The target was Fc gamma receptor IIIa: MWQLLLPTALLLLVSAGMRTEDLPKAVVFLEPQWYRVLEKDSVTLKCQGAYSPEDNSTQWFHNESLISSQASSYFIDAATVDDSGEYRCQTNLSTLSDPVQLEVHIVPLN

The starting antibody Fv, numbered sequentially along each chain, was: VH: QITLKESGPTLVKPTQTLTLTCTVSGFSLTGYSVNWIRQPPGKALEWLGVIYSSGNADYNAAFMSRLTITKDNSKNQVVLTMNNMDPVDTATYYCARFNGDLNVEALGYWGQGTLVTVSS VL: DIQMTQSPSSLSASVGDRVTITCKASQDILGDLAWYQQKPGKAPKLLIYDANSLDTGVPDRFSGSGYGTDFTFTISSLQPEDIATYFCQQEYSLPWTFGQGTKLEIK

A model of the two together, with the target as the first chain:
């Protein structure tokens, strides 16, 4: 559920010459940039978005579920199949990002 | 520009331990796994193992009792250690990285290789 | 381990010829096969992944086909710079395994 913008967030929009309807979407980047990752490899998700002085936290979503991390980077150390799916982020002064897919690829053991 | 380069001794005596270093450039070891492969003279390539970006490793069962792969992310170095070398271990040793994007199994980037001779 | 068997072991052909090399897997590997070129004193170079996908920058005279256990690598019109040994690799399961190679020479 999206909350109403704080008064200070509205002031920042006006100072930048922005309307609330023009609030930019946040953007998720993968590092490495590839959507496929091997099981046991690491991947970092980075959220690009605008923050207000009183709220510099990031909201992260995995398959529409909120993740507890509030850092602007979300680190997956050793990827597992459960890490696969859609990721979105949001910041105080950005709307919800488009989804970014992550596909964890398993190589069978013989 | 992505590069990998193997370095270490070129002559090892039987029973000694081989240590090879793969130095990488143009990518971070925090994001990519690195494989070790060897090629005995005139023979097929043999996959030895992989170190994942997380620091976990998988080994070919034929070598795992005497093989260790480690890395130092800050030095851009991956290290192969192989104990109890034998003349049959004479080969060119390569480090390699998968291509990326749509294929994470095929090895698109290779070092030039280093020939290791195991002989008295 | 999945055994990869190439044929022929060596091949001699003329510039402009169509060249075909085969690779057989000891079990079903779906379409999970790569082809490499290796010139003397050099590391292997990836040409084809996933049986039939050309790696970036690889000339379109190189192609691959197959599924399951039987795979084919083709050079449609042999060029002088194609002198090399060619290897297949299965991409299906660890440990990665390679064919013994096909040495290609020009008459």
């Amino acid at each position: 559920m999206w909350q109403l913008l704080l008064p200070t967030a509205l002031l920042l929009l006006v100072s930048a010459g922005m309307r609330t309807e023009d609030l930019p979407k946040a953007v998720v980047f993968l590092e490495p940039q590839w959507y496929r990752v091997l099981e046991k490899d690491s991947v970092t998700l980075k959220c690009q978005g605008a923050y207000s002085p009183e709220d510099n936290s990031t909201q992260w979503f995995h398959n529409e579920s909120l993740i507890s991390s509030q850092a602007s980077s979300y680190f997956i150390d050793a990827a597992t199949v459960d890490d696969s799916g859609e990721y979105r982020c949001q910041t105080n002064l950005s709307t919800l990002s488009d989804p970014v897919q992550l596909e964890v690829h398993i190589v069978p053991l013989n | 520009q992505i590069t990998l380069k193997e370095s270490g001794p070129t002559l090892v005596k039987p029973t000694q331990t081989l240590t090879l270093t793969c130095t990488v450039s143009g990518f971070s070891l925090t994001g990519y796994s690195v494989n070790w492969i060897r090629q005995p003279p005139g023979k097929a390539l043999e996959w030895l193992g992989v170190i994942y970006s997380s620091g976990n490793a998988d080994y070919n069962a034929a070598f795992m009792s005497r093989l260790t792969i480690t890395k130092d992310n800050s030095k851009n170095q991956v290290v192969l250690t192989m104990n109890n070398m034998d003349p049959v271990d004479t080969a060119t040793y390569y480090c390699a990285r998968f291509n990326g994007d749509l294929n994470v199994e095929a090895l698109g980037y290779w070092g030039q290789g280093t020939l290791v001779t195991v002989s008295s | 381990d999945i055994q990869m068997t190439q044929s022929p072991s060596s091949l001699s052909a003329s510039v402009g010829d169509r060249v075909t090399i085969t690779c057989k897997a000891s079990q079903d590997i779906l379409g999970d096969l790569a082809w490499y070129q290796q010139k003397p004193g050099k590391a292997p170079k990836l040409l084809i992944y996933d049986a039939n996908s050309l790696d970036t920058g690889v000339p379109d005279r190189f192609s691959g086909s197959g599924y399951g256990t039987d795979f084919t690598f083709t050079i449609s019109s042999l060029q002088p710079e194609d002198i090399a040994t060619y290897f297949c690799q299965q991409e299906y399961s660890l440990p990665w395994t390679f064919g013994q190679g096909t040495k290609l020479e020009i008459k």

All structures and binding effects were predicted by computer, and none was measured.

## Round 1: heavy-chain Ser54

Heavy-chain serine 54 to proline replaced a residue that hydrogen-bonded to the backbone of target Lys40 and rested against target Ala78. Carrying proline, the antibody was predicted to bind far more weakly than the starting design. No reliable pose emerged, but proline lacks a hydroxyl and may also have distorted the loop.

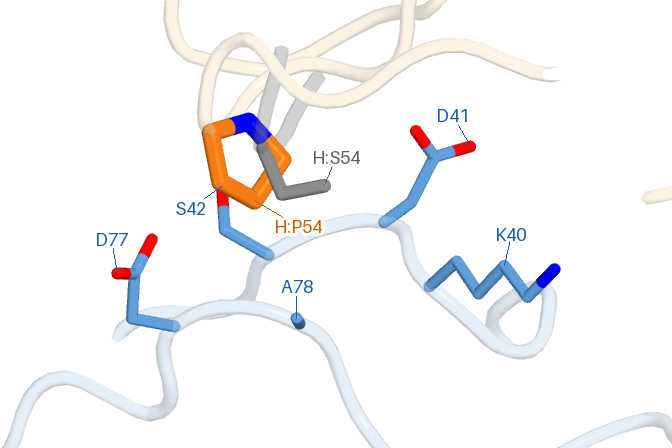
Heavy-chain serine 54 (gray) to proline (orange), with target Lys40, Asp41, Ser42 and Ala78 in blue. Only one of the repeated predictions is pictured each time, with dashes for its possible hydrogen bonds; some don't hold up in repeat predictions, and the text doesn't count them.

## Round 2: heavy-chain Tyr32, light-chain Trp96

Heavy-chain tyrosine 32 to isoleucine accompanied light-chain tryptophan 96 to methionine. The tyrosine had touched target Pro32 and Trp34, hydrogen-bonding to the latter, while the tryptophan met target Val107. Together the substitutions made predicted binding worse. Isoleucine kept only the Trp34 packing, methionine made no lasting contact, and heavy-chain Glu105 lost target His105. Losing either aromatic side chain could have been responsible.

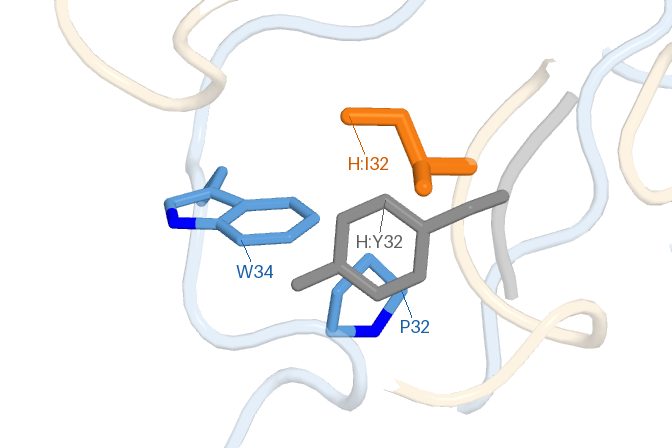
Heavy-chain tyrosine 32 to isoleucine, with target Pro32 and Trp34.

## Round 3: heavy-chain Ser33

Heavy-chain serine 33 to methionine lengthened a side chain that grazed target Leu38 and Asp41. The modelled grip loosened greatly. The complex could not be placed with confidence, so crowding was only a plausible explanation.

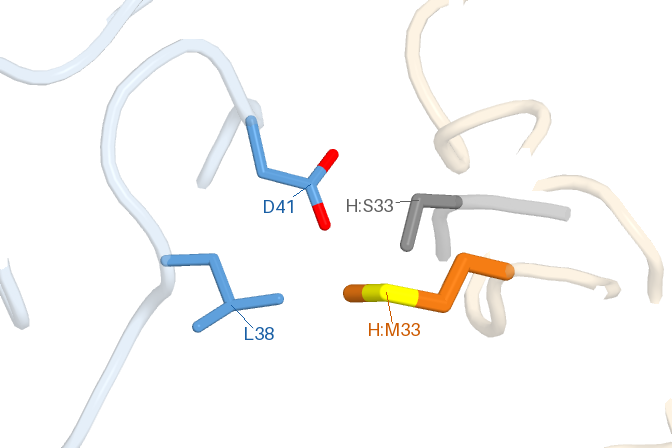
Heavy-chain serine 33 to methionine, with target Leu38 and Asp41.

## Round 4: heavy-chain Asp58 and Asp101

Heavy-chain aspartate 58 to asparagine came with heavy-chain aspartate 101 to tyrosine. The first aspartate had formed a salt bridge with target Lys40, and the second lay against target Trp34. Predicted binding was severely impaired, with no dependable pose. Two negative charges disappeared together, and their effects could not be separated.

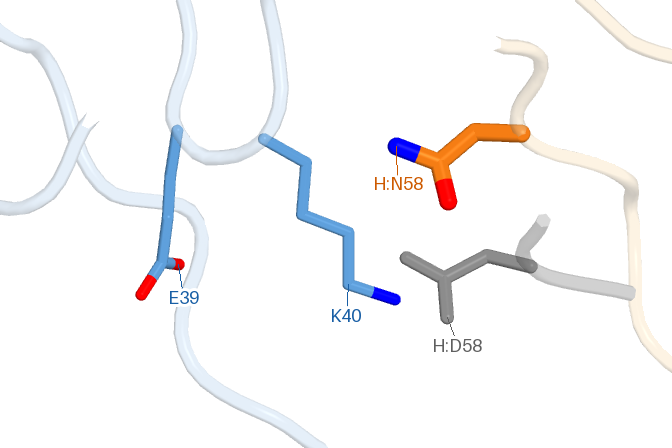
Heavy-chain aspartate 58 to asparagine, with target Glu39 and Lys40.

## Round 5: heavy-chain Asp58

Heavy-chain aspartate 58 to tryptophan exchanged the partner of target Lys40 for a bulky aromatic residue. With this applied, computed binding stayed about flat, and the starting design was retained. Tryptophan found no steady partner, and the antibody sat differently, which may have offset the missing salt bridge.

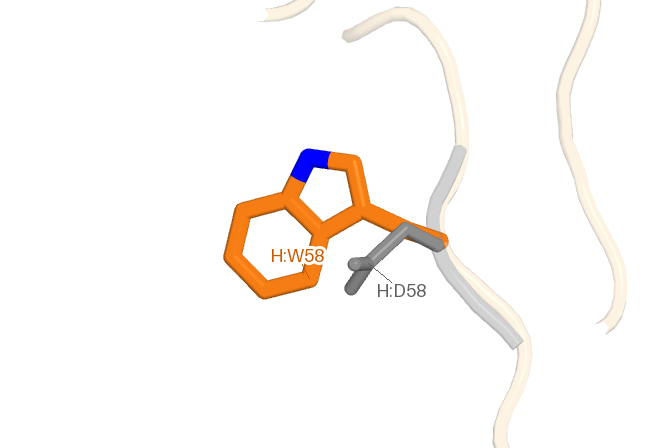
Heavy-chain aspartate 58 to tryptophan, with the earlier antibody laid onto the new pose.

## Round 6: heavy-chain Asp101

Heavy-chain aspartate 101 to arginine reversed a charge beside target Trp34. What followed was a predicted impairment of binding. Arginine still lay against Trp34, so the contacts did not explain the loss, although the site may have preferred a negative charge.

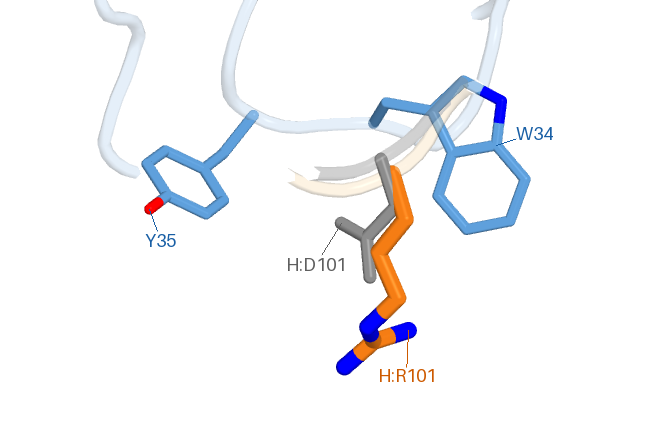
Heavy-chain aspartate 101 to arginine, with target Trp34 and Tyr35.

## Round 7: heavy-chain Ala57

Heavy-chain alanine 57 to threonine altered a residue with no persistent target contact. Carrying threonine, the antibody was predicted to be a stronger binder and became the best design so far. Threonine made no steady contact either, so any benefit was presumably indirect, perhaps through the shape of its loop.

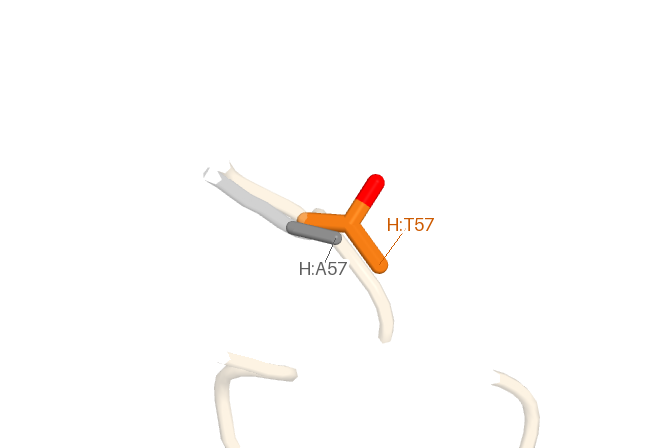
Heavy-chain alanine 57 to threonine, with no target residue near enough to show.

## Round 8: heavy-chain Ser54

Heavy-chain serine 54 to isoleucine replaced a residue that bonded to the backbone of target Lys40 and now touched target Asp77 and Ala78. It made modelled binding far worse than that of the best design so far. Isoleucine merely leaned on Lys40 in an altered pose. As with proline, the result suggested a need for a small hydrogen-bond donor.

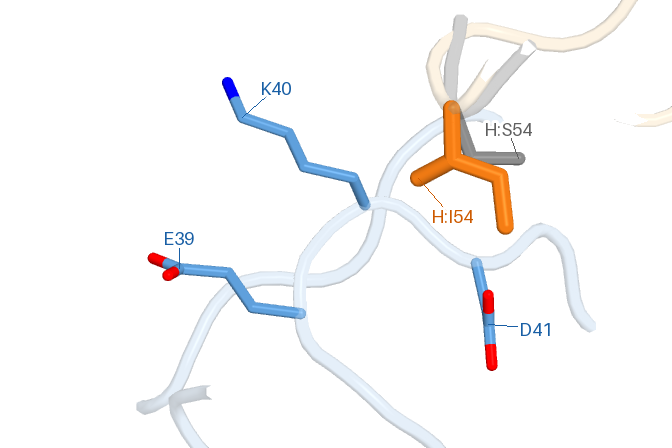
Heavy-chain serine 54 to isoleucine near target Glu39, Lys40 and Asp41, with the earlier antibody laid onto the new pose.

## Round 9: heavy-chain Gly100, light-chain Ser93

Heavy-chain glycine 100 to leucine was paired with light-chain serine 93 to threonine. The glycine had brushed target Trp34, and the serine rested on target Pro108. The predicted grip neither tightened nor loosened appreciably, and neither substitution was kept. Leucine packed against Trp34 and threonine added a hydrogen bond to the Pro108 backbone, but heavy-chain Leu102 lost its backbone bond to target Arg36, possibly cancelling the gains.

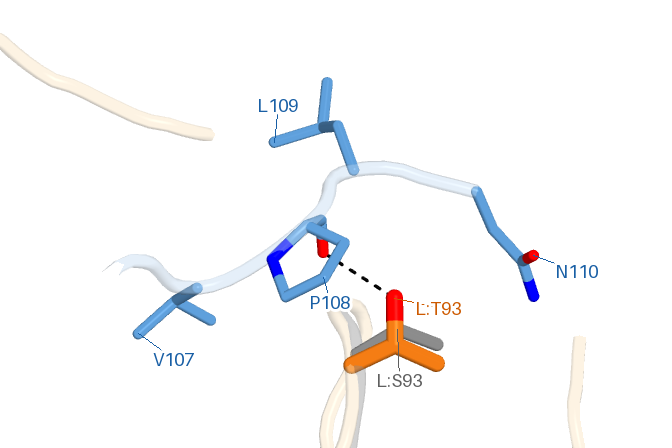
Light-chain serine 93 to threonine, with target Val107 through Asn110.

## Round 10: heavy-chain Ser33

Heavy-chain serine 33 to histidine put a ring where serine just reached target Leu38 and Asp41. Computed binding was greatly impaired, and the pose was uncertain. Two chemically different, larger residues had now fared alike, suggesting that space was limited.

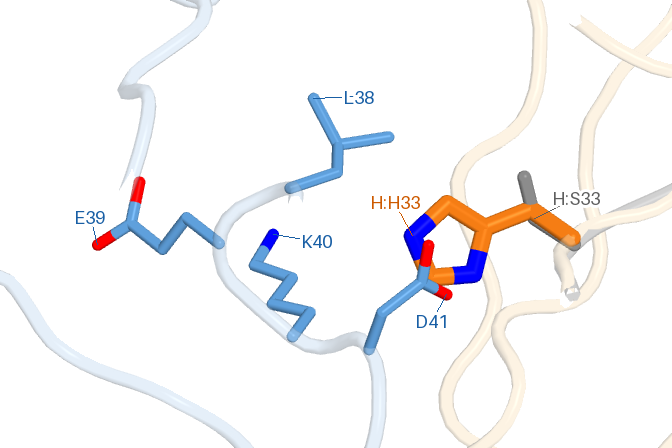
Heavy-chain serine 33 to histidine, laid onto the earlier pose, with target Leu38 through Asp41.

## Round 11: heavy-chain Tyr52

Heavy-chain tyrosine 52 to histidine shrank a ring lying against target Leu38, Lys40 and Asp41. With histidine in place, predicted binding went down. The smaller ring touched only Lys40, and heavy-chain Ser53 lost its hydrogen bonds to target Asp41. New contacts elsewhere, including a bond from heavy-chain Ser33 to that aspartate, apparently did not compensate.

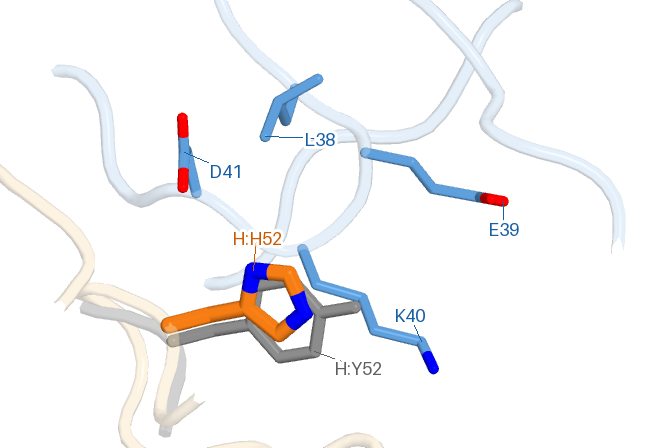
Heavy-chain tyrosine 52 to histidine, with target Leu38 through Asp41.

## Round 12: light-chain Trp96

Light-chain tryptophan 96 to methionine, now alone, removed the rings resting on target Val107. A large predicted loss of binding followed. Methionine held no steady contact, and light-chain Ser93 slipped off target Pro108. The broad, rigid tryptophan probably supported this patch in a way that a flexible side chain could not.

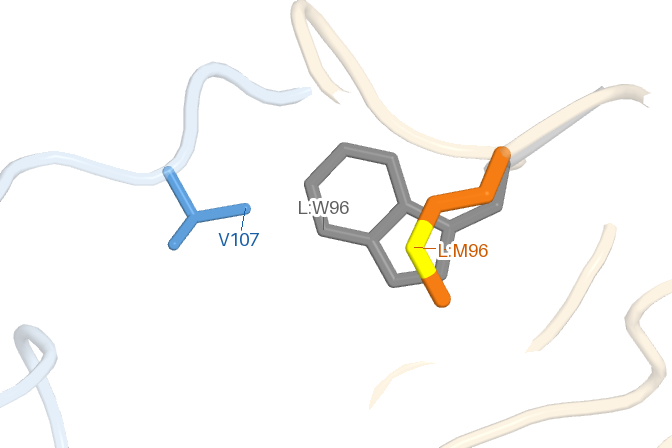
Light-chain tryptophan 96 to methionine, with target Val107.

## Round 13: heavy-chain Asp101 and Val104

Heavy-chain aspartate 101 to glutamate was combined with heavy-chain valine 104 to serine. The aspartate had touched target Trp34, and the valine target Arg36, Leu38 and His105. Carrying both substitutions, the antibody was expected to bind more strongly and became the best design so far.

Glutamate kept the Trp34 contact, while serine only skimmed Arg36. Heavy-chain Asn103 now met target Arg36 as heavy-chain Leu102 lost its bond there, and heavy-chain Glu105 moved from target His105 to Leu38 and Val107. This rearrangement may have improved the fit, but neither substitution could be credited alone.

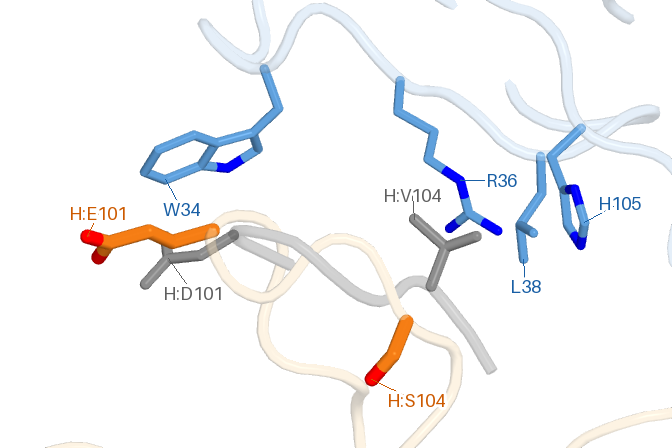
Heavy-chain valine 104 to serine and aspartate 101 to glutamate, with target Trp34, Arg36, Leu38 and His105.

## Round 14: heavy-chain Ser53

Heavy-chain serine 53 to aspartate changed a residue that hydrogen-bonded to target Asp41 through both backbone and side chain, and to the backbone of target Ser42. It made predicted binding far worse. No trustworthy pose remained, but a carboxylate would probably have repelled the aspartate that the hydroxyl had engaged.

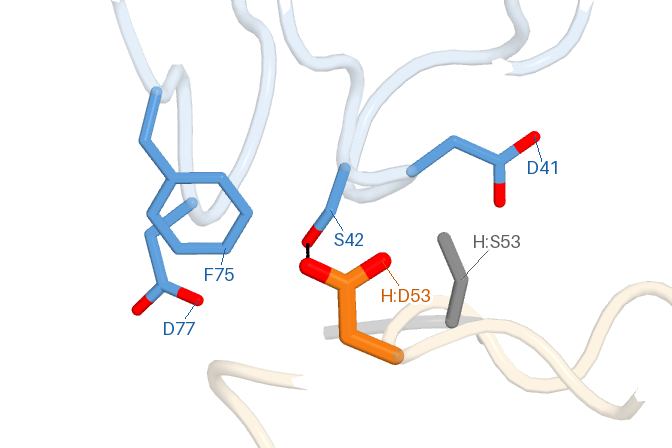
Heavy-chain serine 53 to aspartate, with target Asp41, Ser42, Phe75 and Asp77.

## Round 15: heavy-chain Gly31

Heavy-chain glycine 31 to arginine added a long, charged side chain where glycine scarcely met target Pro32 and Ser42. The computed grip loosened sharply. Arginine nevertheless formed a salt bridge with target Glu31 and touched Pro32, while heavy-chain Glu105 lost target Val107. These contacts did not explain so large a loss; the loop may have needed glycine's flexibility.

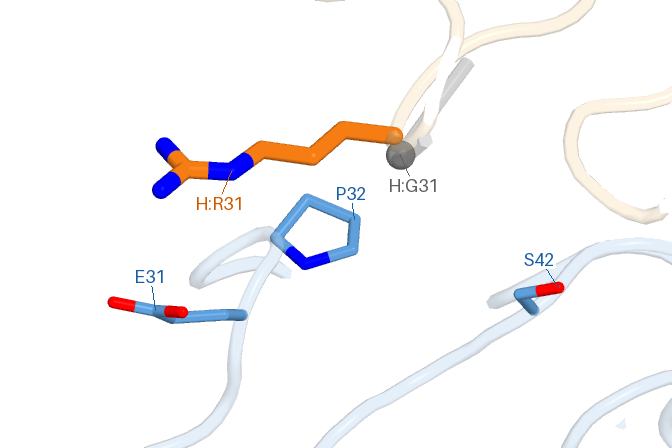
Heavy-chain glycine 31 to arginine, with target Glu31, Pro32 and Ser42.

## Round 16: heavy-chain Gly100

Heavy-chain glycine 100 to serine added a small side chain at a glancing contact with target Trp34. Predicted binding was improved, and the substitution was kept. Serine settled against Trp34, and light-chain Asp1 and Gln27 gained hydrogen bonds to target Asn110, although heavy-chain Glu105 left target Val107. Serine may have filled a small gap; the earlier leucine also reached Trp34 but was never tested alone.

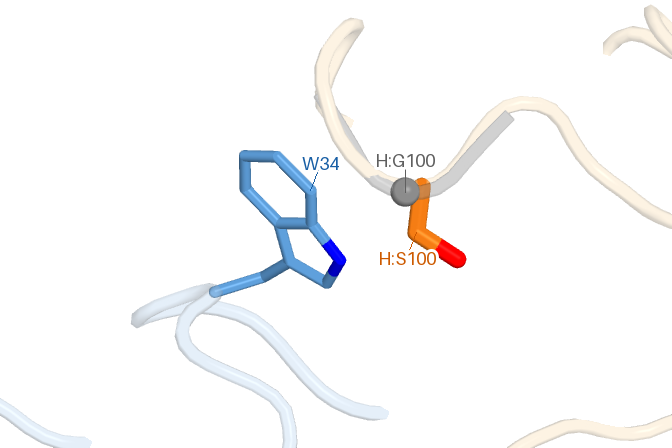
Heavy-chain glycine 100 to serine, with target Trp34.

## Round 17: heavy-chain Ser53 and Glu105

Heavy-chain serine 53 to glycine accompanied heavy-chain glutamate 105 to leucine. The serine had bonded to target Asp41 and Ser42, while the glutamate now formed a salt bridge with target Arg36 and touched Leu38. With both applied, predicted binding fell steeply, and no clear pose emerged. Losing either set of polar interactions could have contributed.

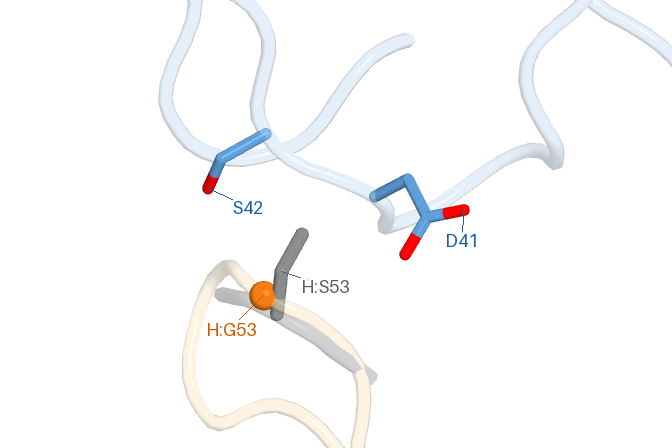
Heavy-chain serine 53 to glycine, with target Asp41 and Ser42.

## What the predictions favored

The best design overall came from round 16 and was predicted to bind far better than the start, with a confidently modelled interface. It carried four heavy-chain substitutions: alanine 57 to threonine, glycine 100 to serine, aspartate 101 to glutamate and valine 104 to serine.

Its sequence was: VH: QITLKESGPTLVKPTQTLTLTCTVSGFSLTGYSVNWIRQPPGKALEWLGVIYSSGNTDYNAAFMSRLTITKDNSKNQVVLTMNNMDPVDTATYYCARFNSELNSEALGYWGQGTLVTVSS VL: DIQMTQSPSSLSASVGDRVTITCKASQDILGDLAWYQQKPGKAPKLLIYDANSLDTGVPDRFSGSGYGTDFTFTISSLQPEDIATYFCQQEYSLPWTFGQGTKLEIK

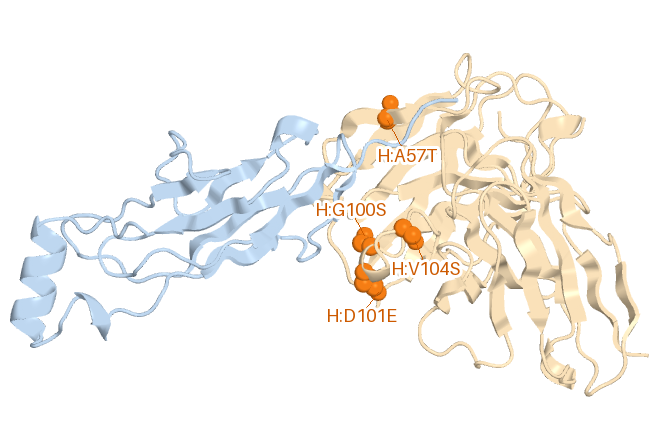
The final complex, with the target pale blue, the antibody pale orange and the substituted side chains as orange spheres.

Around target Lys40, Asp41 and Ser42, the predictions favored small hydrogen-bonding serines at heavy-chain positions 33, 53 and 54, beside the ring of Tyr52. Heavy-chain Asp58 supplied a salt bridge, though it was replaceable in another pose, and neighboring Thr57 helped without steady contact.

Target Trp34 was best accommodated by aromatic Tyr32, small Ser100 and acidic Glu101 of the heavy chain, the last introduced together with Ser104. Heavy-chain Phe98 covered target Leu38, and heavy-chain Glu105 paired with target Arg36. Along target Val107 to Asn110, light-chain Trp96 and Leu94 provided hydrophobic packing, flanked by hydrogen bonds.

The predictions disfavored bulk at heavy-chain position 33, proline or isoleucine at 54, negative charge at 53, arginine at 31 or 101, and giving up the large aromatic side chains of heavy-chain Tyr52 or light-chain Trp96.